Antibody Fv edits against a bacterial aminomethyltransferase C-terminal domain-containing protein

A loop tyrosine, offering both an aromatic ring and a hydroxyl, is the most distinctive residue of this site on the target, a bacterial aminomethyltransferase C-terminal domain-containing protein. Every structure and binding effect described here is computed rather than measured.

Target sequence: MGRQTLLKQKEAGPVKKLVGFELTEKGVPRQDYPVATAAGQPIGTVVTGLYAPSVDKYCGHAFVPPEYAAVGTPLQIIIRDKPKAAVVVKRPFYTPAYRK

Starting Fv: VH: EVQLQESGPSLVKPSQTLSLTCSVTGDSISSYGWSWIRKFPGNKLEYMGYIFMKRSTYYHPSLKSRISITRDTSKNQYYLQLNSVTTEDTATYYCARNNFAYWGQGTSVTVSS VL: DIVLTQSPATLSVTPGDSVSLSCRASQSVGKHLHWYQQKSHESPRLLIKYASTLESGIPSRFSGSGSGTDFTLSINSVETEDFGMYFCQQEFTAPVTFGGGTKLEIK

The predicted pose of the binder on its target:
């Protein structure tokens, strides 16, 4: 069921957008962790997680519906059964400190 | 067709624990998030919290010290416990699926000595 | 917490009138504002999601508009079954909050 649903969504065109996010609570985001609204509605999944040393925050990318894709939109990332606050941020607009 | 039905006591004494059950038919509770909402006298609605998956819960900050939301997937039910109730907890309690298109009928609870 | 202020508190109308109900948020919620109807002895019924999207099965006389902090629910030609309470709700920022409601009653 889930695999068929994902394939149908891709065939009908994307209903979700890839966004960047920063965690505003402590946590390590990992691939396939759920993304939810403030009301606990599941809306997407984490694609990648990373630590951003220049801002000392865990960040990542996630697929979310267009309604939740604007910069500044609050999200919940479910990490080890705990909802952790995050916010949509610009991507790929950081000049990473690793280049300096 | 998704249906939700609240059940539990209609009268609870102050300082006791209010325990409510939401029975869900037409959908599996393991696939979604599920909420409790209450409506006070005077028509004020308060979102109490949700459970998502087995143990992923969110609780309204004002209730966090005394609320618990749990589930039992074998019964397709989820539960509200509210500890140390006062008369201010008198309300109609609703369960709802987290897209808020499906609500139970509501159950009226009075907290009175 | 984001406070949603609904006005008027009560709106008395005759069937056939067109009306607008206001919801103002204390800070921006983008388009993440939803409208519900609740009739006596019933559970809330979702009418409008994301400020302006009509929920399936809701009559087209209902419409919603707004973004940011100011939102309006409009009912074109009120019918007798429309009398009851109307609530706005935001899920943009935790915790989820509801407006105080507008009672739509027969004049």
């Amino acid at each position: 069921m889930g695999r068929q649903t994902l394939l149908k969504q891709k065939e009908a065109g994307p209903v979700k957008k890839l966004v960047g996010f920063e965690l505003t609570e402590k946590g390590v985001p990992r691939q396939d962790y759920p993304v939810a609204t403030a009301a606990g509605q599941p809306i997407g999944t984490v694609v990648t997680g990373l630590y951003a040393p220049s801002v000392d925050k865990y960040c990542g990318h996630a697929f979310v519906p267009p309604e939740y894709a604007a910069v500044g939109t609050p999200l919940q990332i479910i990490i080890r059964d705990k909802p952790k606050a995050a916010v949509v941020v610009k991507r790929p607009f950081y000049t990473p400190a690793y280049r300096k | 067709e998704v249906q939700l039905q609240e059940s539990g006591p209609s009268l609870v004494k102050p300082s006791q624990t209010l325990s409510l059950t939401c029975s869900v038919t037409g959908d599996s509770i393991s696939s979604y998030g599920w909420s409790w909402i209450r409506k006070f006298p005077g028509n004020k609605l308060e979102y109490m919290g949700y459970i998502f998956m087995k143990r992923s819960t969110y609780y309204h900050p004002s209730l966090k010290s005394r609320i618990s939301i749990t589930r039992d997937t074998s019964k397709n039910q989820y539960y509200l416990q509210l500890n140390s109730v006062t008369t201010e907890d008198t309300a109609t309690y609703y369960c709802a699926r987290n897209n808020f298109a499906y609500w139970g009928q509501g159950t009226s609870v009075t907290v009175s000595s | 917490d984001i406070v949603l202020t609904q006005s008027p508190a009560t709106l008395s109308v005759t069937p056939g009138d067109s009306v607008s109900l206001s919801c103002r948020a204390s800070q921006s919620v983008g388009k993440h504002l939803h409208w519900y109807q609740q009739k006596s002895h019933e559970s809330p019924r979702l009418l409008i999601k994301y400020a302006s999207t009509l929920e399936s099965g809701i009559p087209s006389r209902f419409s919603g508009s707004g973004s940011g902090t100011d939102f309006t629910l409009s009912i074109n030609s009120v019918e007798t079954e429309d009398f009851g309470m109307y609530f706005c709700q935001q899920e943009f920022t935790a915790p989820v909050t509801f407006g105080g409601g507008t009672k739509l009653e027969i004049k």

Numbering is sequential along each chain. Binder residues are marked VH or VL, and unmarked residues belong to the target. At the start, the tyrosine, Y68, meets VL H32, VL Y50 and VL E91. Both chains surround the loop around A39, while CDR-H2 reaches P34, P42, I78 and D81. Each candidate is compared with its parent, the best design so far.

VL Y50I, in CDR-L2, is predicted to destabilize the complex greatly. The parent's tyrosine lies against E67 and Y68 and hydrogen bonds to Y68, whereas the candidate cannot be placed reliably. Isoleucine is hydrophobic but shorter and branched, so it probably replaces neither the flat ring nor its polar tip.

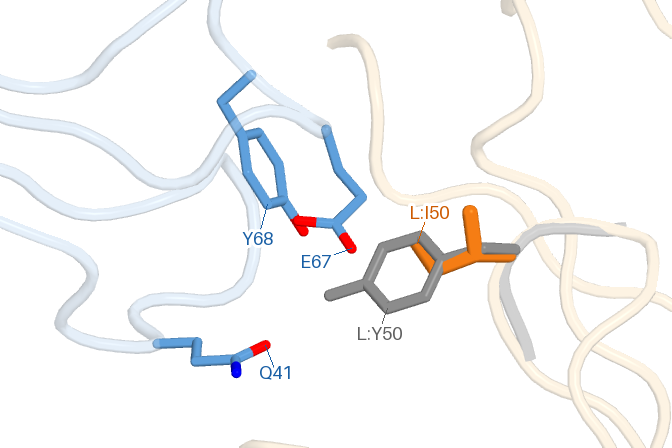
VL Y50I is overlaid on the parent's pose near Q41, E67 and Y68, with the old side chain gray, the new one orange and target residues blue. Dashes in these pictures mark polar contacts in a single prediction; some don't hold up in repeat predictions, and the text doesn't count them.

With VH S56A, in CDR-H2, the modelled interaction gets stronger. Serine touches D81 and hydrogen bonds to its backbone, and alanine keeps the contact without the bond. The contacts alone do not explain the gain, though that bond may not repay the cost of stripping water from the hydroxyl. The edit is carried forward.

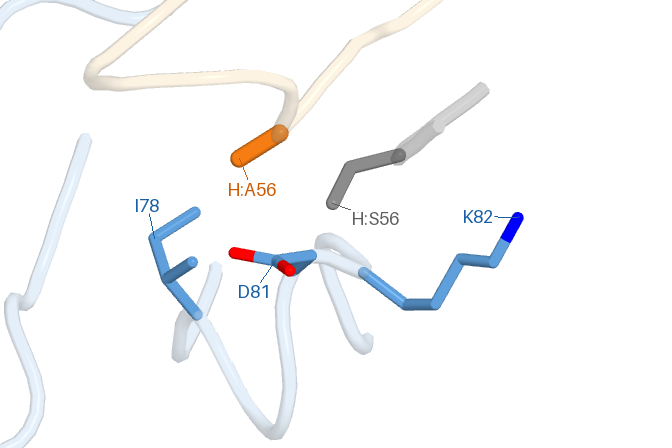
VH S56A is shown with I78, D81 and K82.

VH Y32F/VL A94L, in CDR-H1 and CDR-L3, is expected to be a much weaker binder. In the parent, VH Y32 only grazes K8, and VL A94 only grazes A38 and Q76. The candidate has no dependable bound structure. Leucine may be too bulky for the alanine's space, but the effects of the two edits cannot be separated.

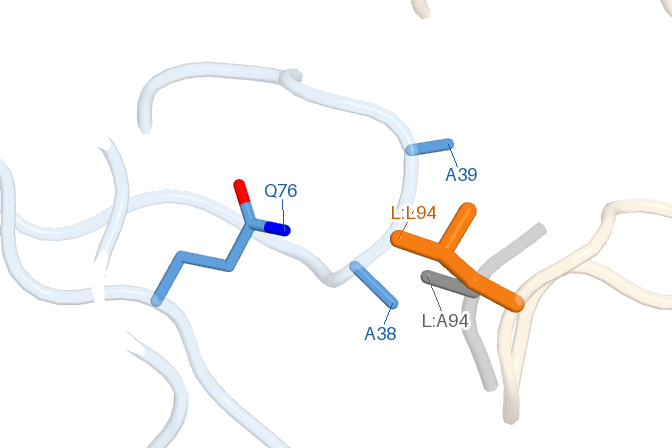
VL A94L is shown with A38, A39 and Q76.

VH F52K/VL F92W, in CDR-H2 and CDR-L3, is predicted to be severely damaging. VH F52 covers the nonpolar patch of P34, P42 and I78, and VL F92 rests on T73 and P74. Where their replacements sit is uncertain. Lysine would bring a charge to a greasy surface and tryptophan would need more room, so either could be responsible.

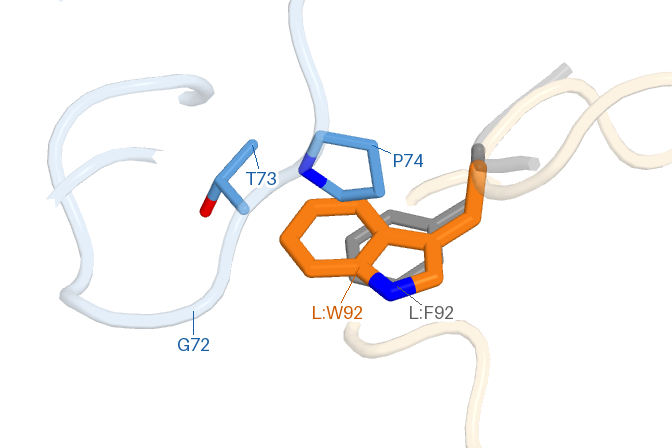
VL F92W is overlaid on the parent's pose beside G72, T73 and P74.

VH F52L/VL H32L, in CDR-H2 and CDR-L1, is predicted to stabilize the complex. VH L52 still touches P42 and I78, while neighbouring VH M53 takes over P34. VL L32 stays against Y68 but gives up the histidine's packing and backbone hydrogen bond with E67. Elsewhere, VH Y50 gains a hydrogen bond to Q76, and VL E91 settles against Y68. The leucines may let their neighbours fit more closely, although neither can be credited alone. Both pass into the new parent.

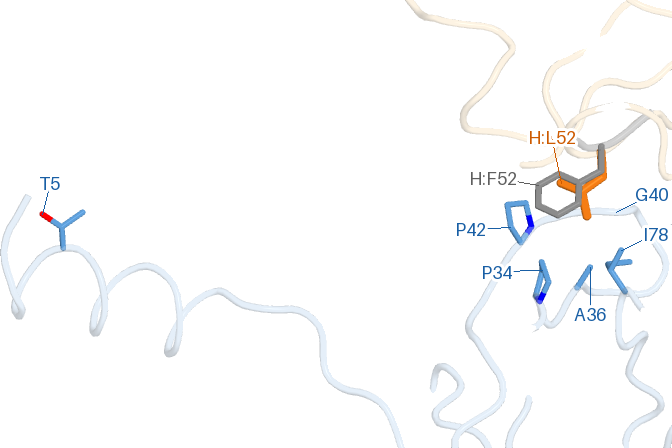
VH F52L is shown with T5, P34, A36, G40, P42 and I78.

With VL L32F, the modelled interaction gets weaker. Leucine contacts Y68, and phenylalanine reaches E67 and T73 as well. VH N99 also picks up Q41. However, the hydrogen bond from VH Y50 to Q76 disappears, as does the packing of VL E91 against Y68 and of VL F92 against T73. The larger ring seems to make its contacts at the expense of other residues, and leucine stays.

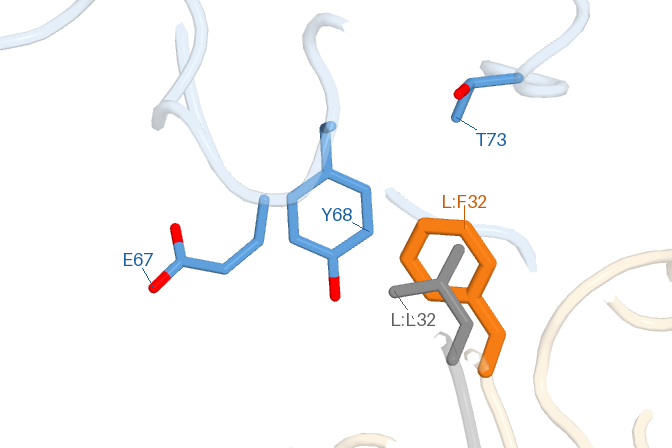
VL L32F is shown with E67, Y68 and T73.

VL E91P, in CDR-L3, is expected to give a far weaker binder. The glutamate hydrogen bonds to T37 and Y68 and leans against Y68. No trustworthy arrangement emerges with proline, whose side chain cannot form such bonds and whose rigid ring may also distort the loop.

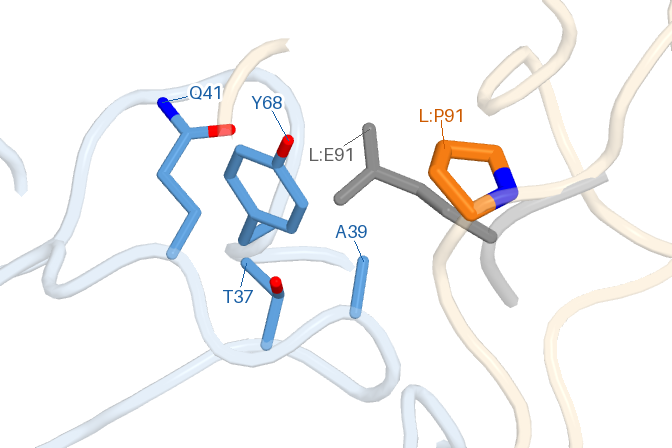
VL E91P is overlaid on the parent's pose with T37, A39, Q41 and Y68.

VH S35E/VH F100Y, in CDR-H1 and CDR-H3, is predicted to destabilize the complex substantially. Locally little changes: VH E35 skims A39 as the serine does, and VH Y100 keeps the ring contact with A39. Further off, VH R55 loses its packing and salt bridge with D81, and VH N98 no longer rests against G40. Extra bulk and polarity near A39 may shift the heavy chain, through either edit or both.

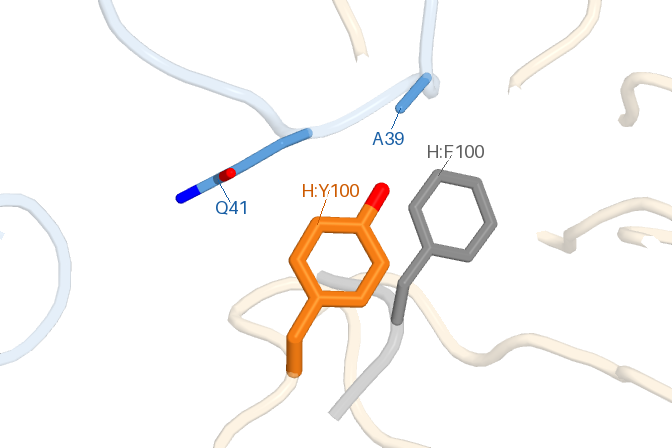
VH F100Y is shown with A39 and Q41.

With VH S31P/VH Y50R, in CDR-H1 and CDR-H2, the modelled interaction gets much weaker. VH S31 only brushes P42, but VH Y50 lies across A39, G40 and P83 and hydrogen bonds to Q76. The candidate's binding mode is unresolved. Arginine may suit this uncharged surface poorly, though proline could also bend CDR-H1.

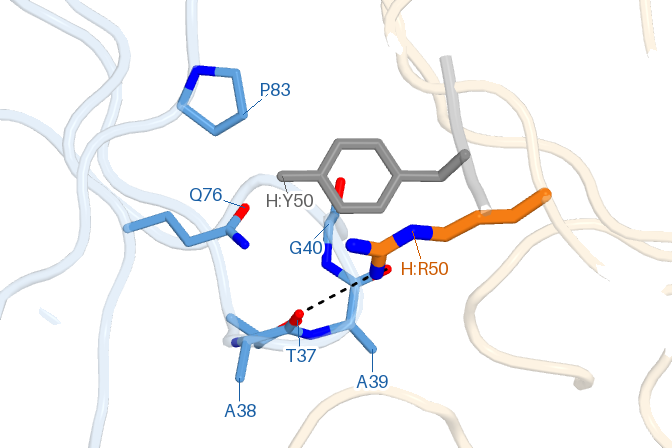
VH Y50R is shown with T37, A38, A39, G40, Q76 and P83.

VH A56K is predicted to be highly damaging. Alanine sits directly against D81, and although lysine could in principle pair with that acid, the candidate finds no convincing fit. Since alanine also outperforms serine, the position appears to favor a small nonpolar side chain over a complementary charge.

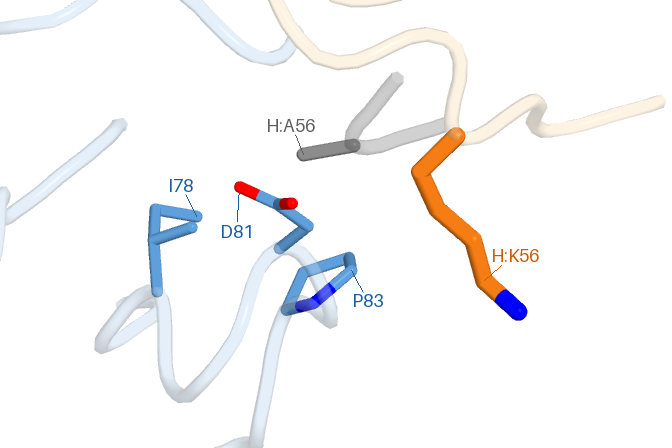
VH A56K is shown with I78, D81 and P83.

VL Y50K is expected to be a weaker binder. Lysine keeps the tyrosine's contacts with E67 and Y68, but trades the hydrogen bond to Y68 for a salt bridge with E67. Its reach and charge may preserve a defined complex where isoleucine does not, yet they apparently fall short of a rigid ring with a hydroxyl.

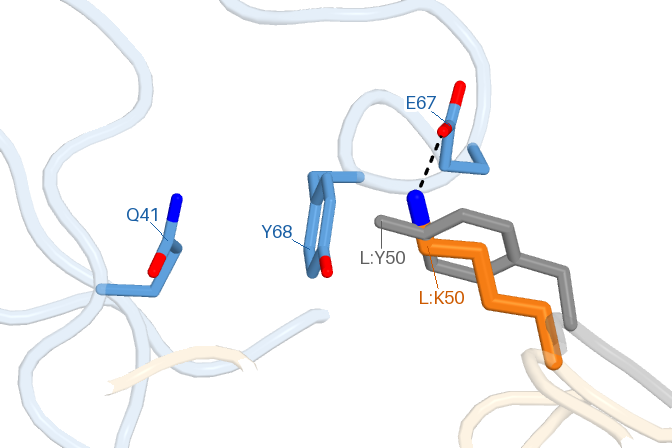
VL Y50K is shown with Q41, E67 and Y68.

VH Y50H/VL F92L is predicted to destabilize the complex severely. The parent's rings cover A39, G40 and P83 on the VH side and T73 and P74 on the VL side, while the candidate's contacts cannot be assigned. Histidine may be too short for the tyrosine's bond to Q76, and leucine may cover less surface. Neither position is ever edited alone, so the cause stays open.

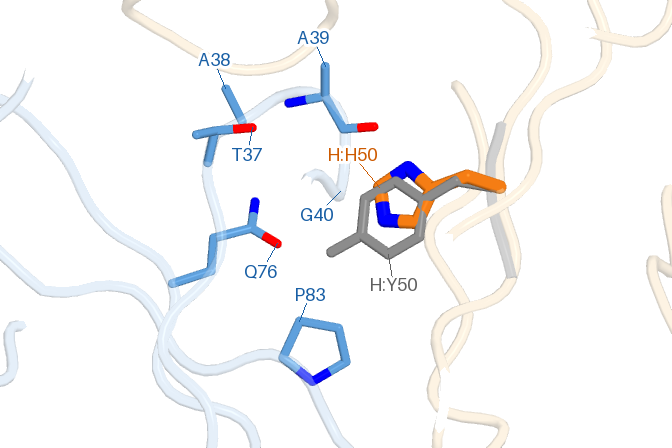
VH Y50H is overlaid on the parent's pose with T37, A38, A39, G40, Q76 and P83.

VH R55Q, in CDR-H2, is predicted to be tolerated, with essentially no change. Glutamine remains against D81 without the arginine's salt bridge, and VH N99 gains contact with Q41. The charge pair may be worth little, as is common near solvent, or the new contact may offset its loss. The parent keeps its arginine.

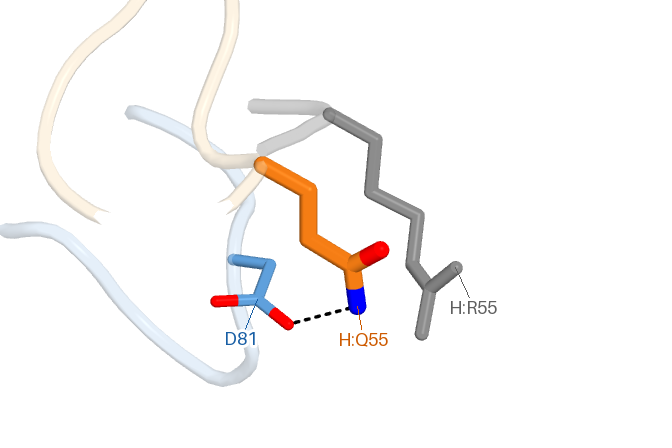
VH R55Q is shown with D81.

With VL E91G, the modelled interaction gets far weaker. Glycine removes the side chain that bonds to T37 and Y68, and the Fv no longer has a well-defined position on the target. Flexible glycine fares like rigid proline, which points to the missing glutamate more than to loop stiffness.

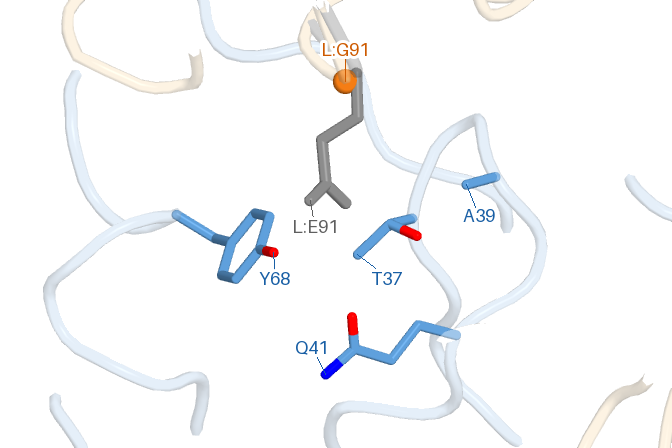
VL E91G is overlaid on the parent's pose with T37, A39, Q41 and Y68.

VL E91S is predicted to be very damaging. Serine can form hydrogen bonds, but this candidate also lacks a reliable bound model. Together with proline and glycine, it suggests that engaging T37 and Y68 takes the glutamate's length, its carboxylate, or both.

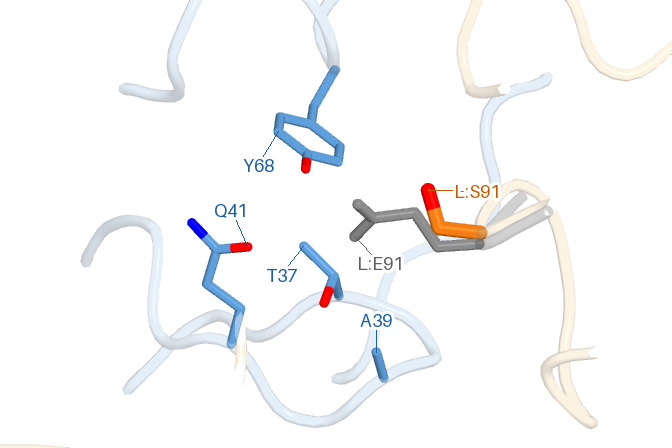
VL E91S is overlaid on the parent's pose with T37, A39, Q41 and Y68.

VH N98S, in CDR-H3, is expected to be a stronger binder. Asparagine hydrogen bonds to the backbone of A39 and G40 and touches G40 and Q41. Serine keeps only the bond to A39 but nestles against A39, G40 and Q41, and VH N99 now meets Q41. The shorter side chain plausibly lets the two loops fit more snugly. The edit is kept.

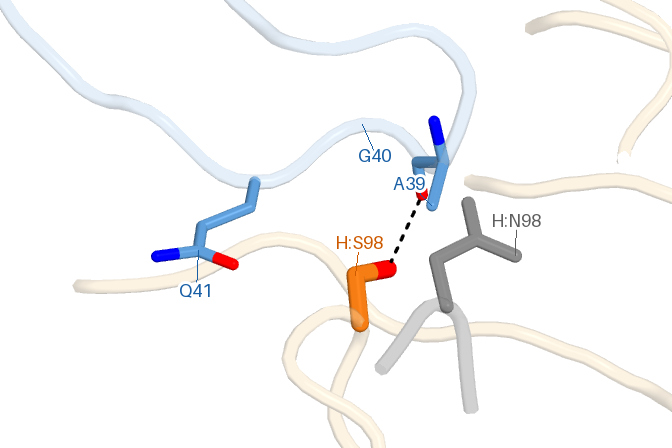
VH N98S is shown with A39, G40 and Q41.

The best design overall combines VH F52L/S56A/N98S with VL H32L. It is expected to be a much stronger binder than the starting Fv, and its interface is modelled with confidence.

Final Fv: VH: EVQLQESGPSLVKPSQTLSLTCSVTGDSISSYGWSWIRKFPGNKLEYMGYILMKRATYYHPSLKSRISITRDTSKNQYYLQLNSVTTEDTATYYCARSNFAYWGQGTSVTVSS VL: DIVLTQSPATLSVTPGDSVSLSCRASQSVGKLLHWYQQKSHESPRLLIKYASTLESGIPSRFSGSGSGTDFTLSINSVETEDFGMYFCQQEFTAPVTFGGGTKLEIK

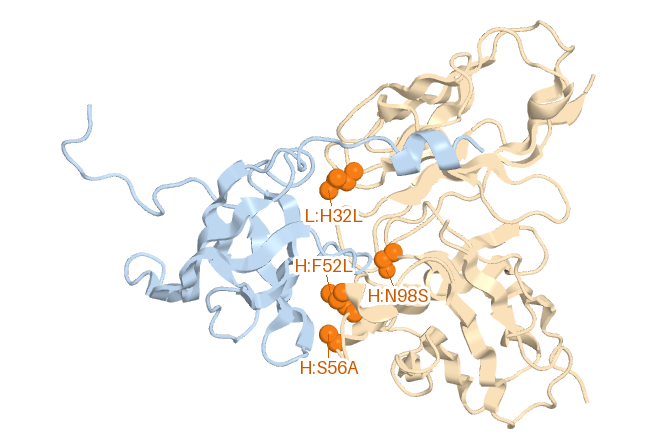
The final complex has the target in pale blue, the binder in pale orange and the side chains that differ from the start as orange spheres.

The predictions favor a binder that encloses Y68 and closely follows the loop from A38 to Q41. Around Y68, they favor tyrosine at VL 50 and glutamate at VL 91, both packing and hydrogen bonding. Along the loop, small polar VH S98 and framework VH Y47 bond to the A39 backbone, with VH F100, VL A94 and VL V96 supplying nonpolar contact. The rings of VH Y50 and VL F92 appear worth keeping, and leucines suit VH 52 and VL 32, though this evidence comes mostly from paired edits. Beside D81, alanine is preferred at VH 56, while VH 55 accepts arginine or glutamine. The predictions argue against shortening VL E91, enlarging VL L32, crowding A39, or placing lysine at VH 56 or VL 50 merely because a target acid is near.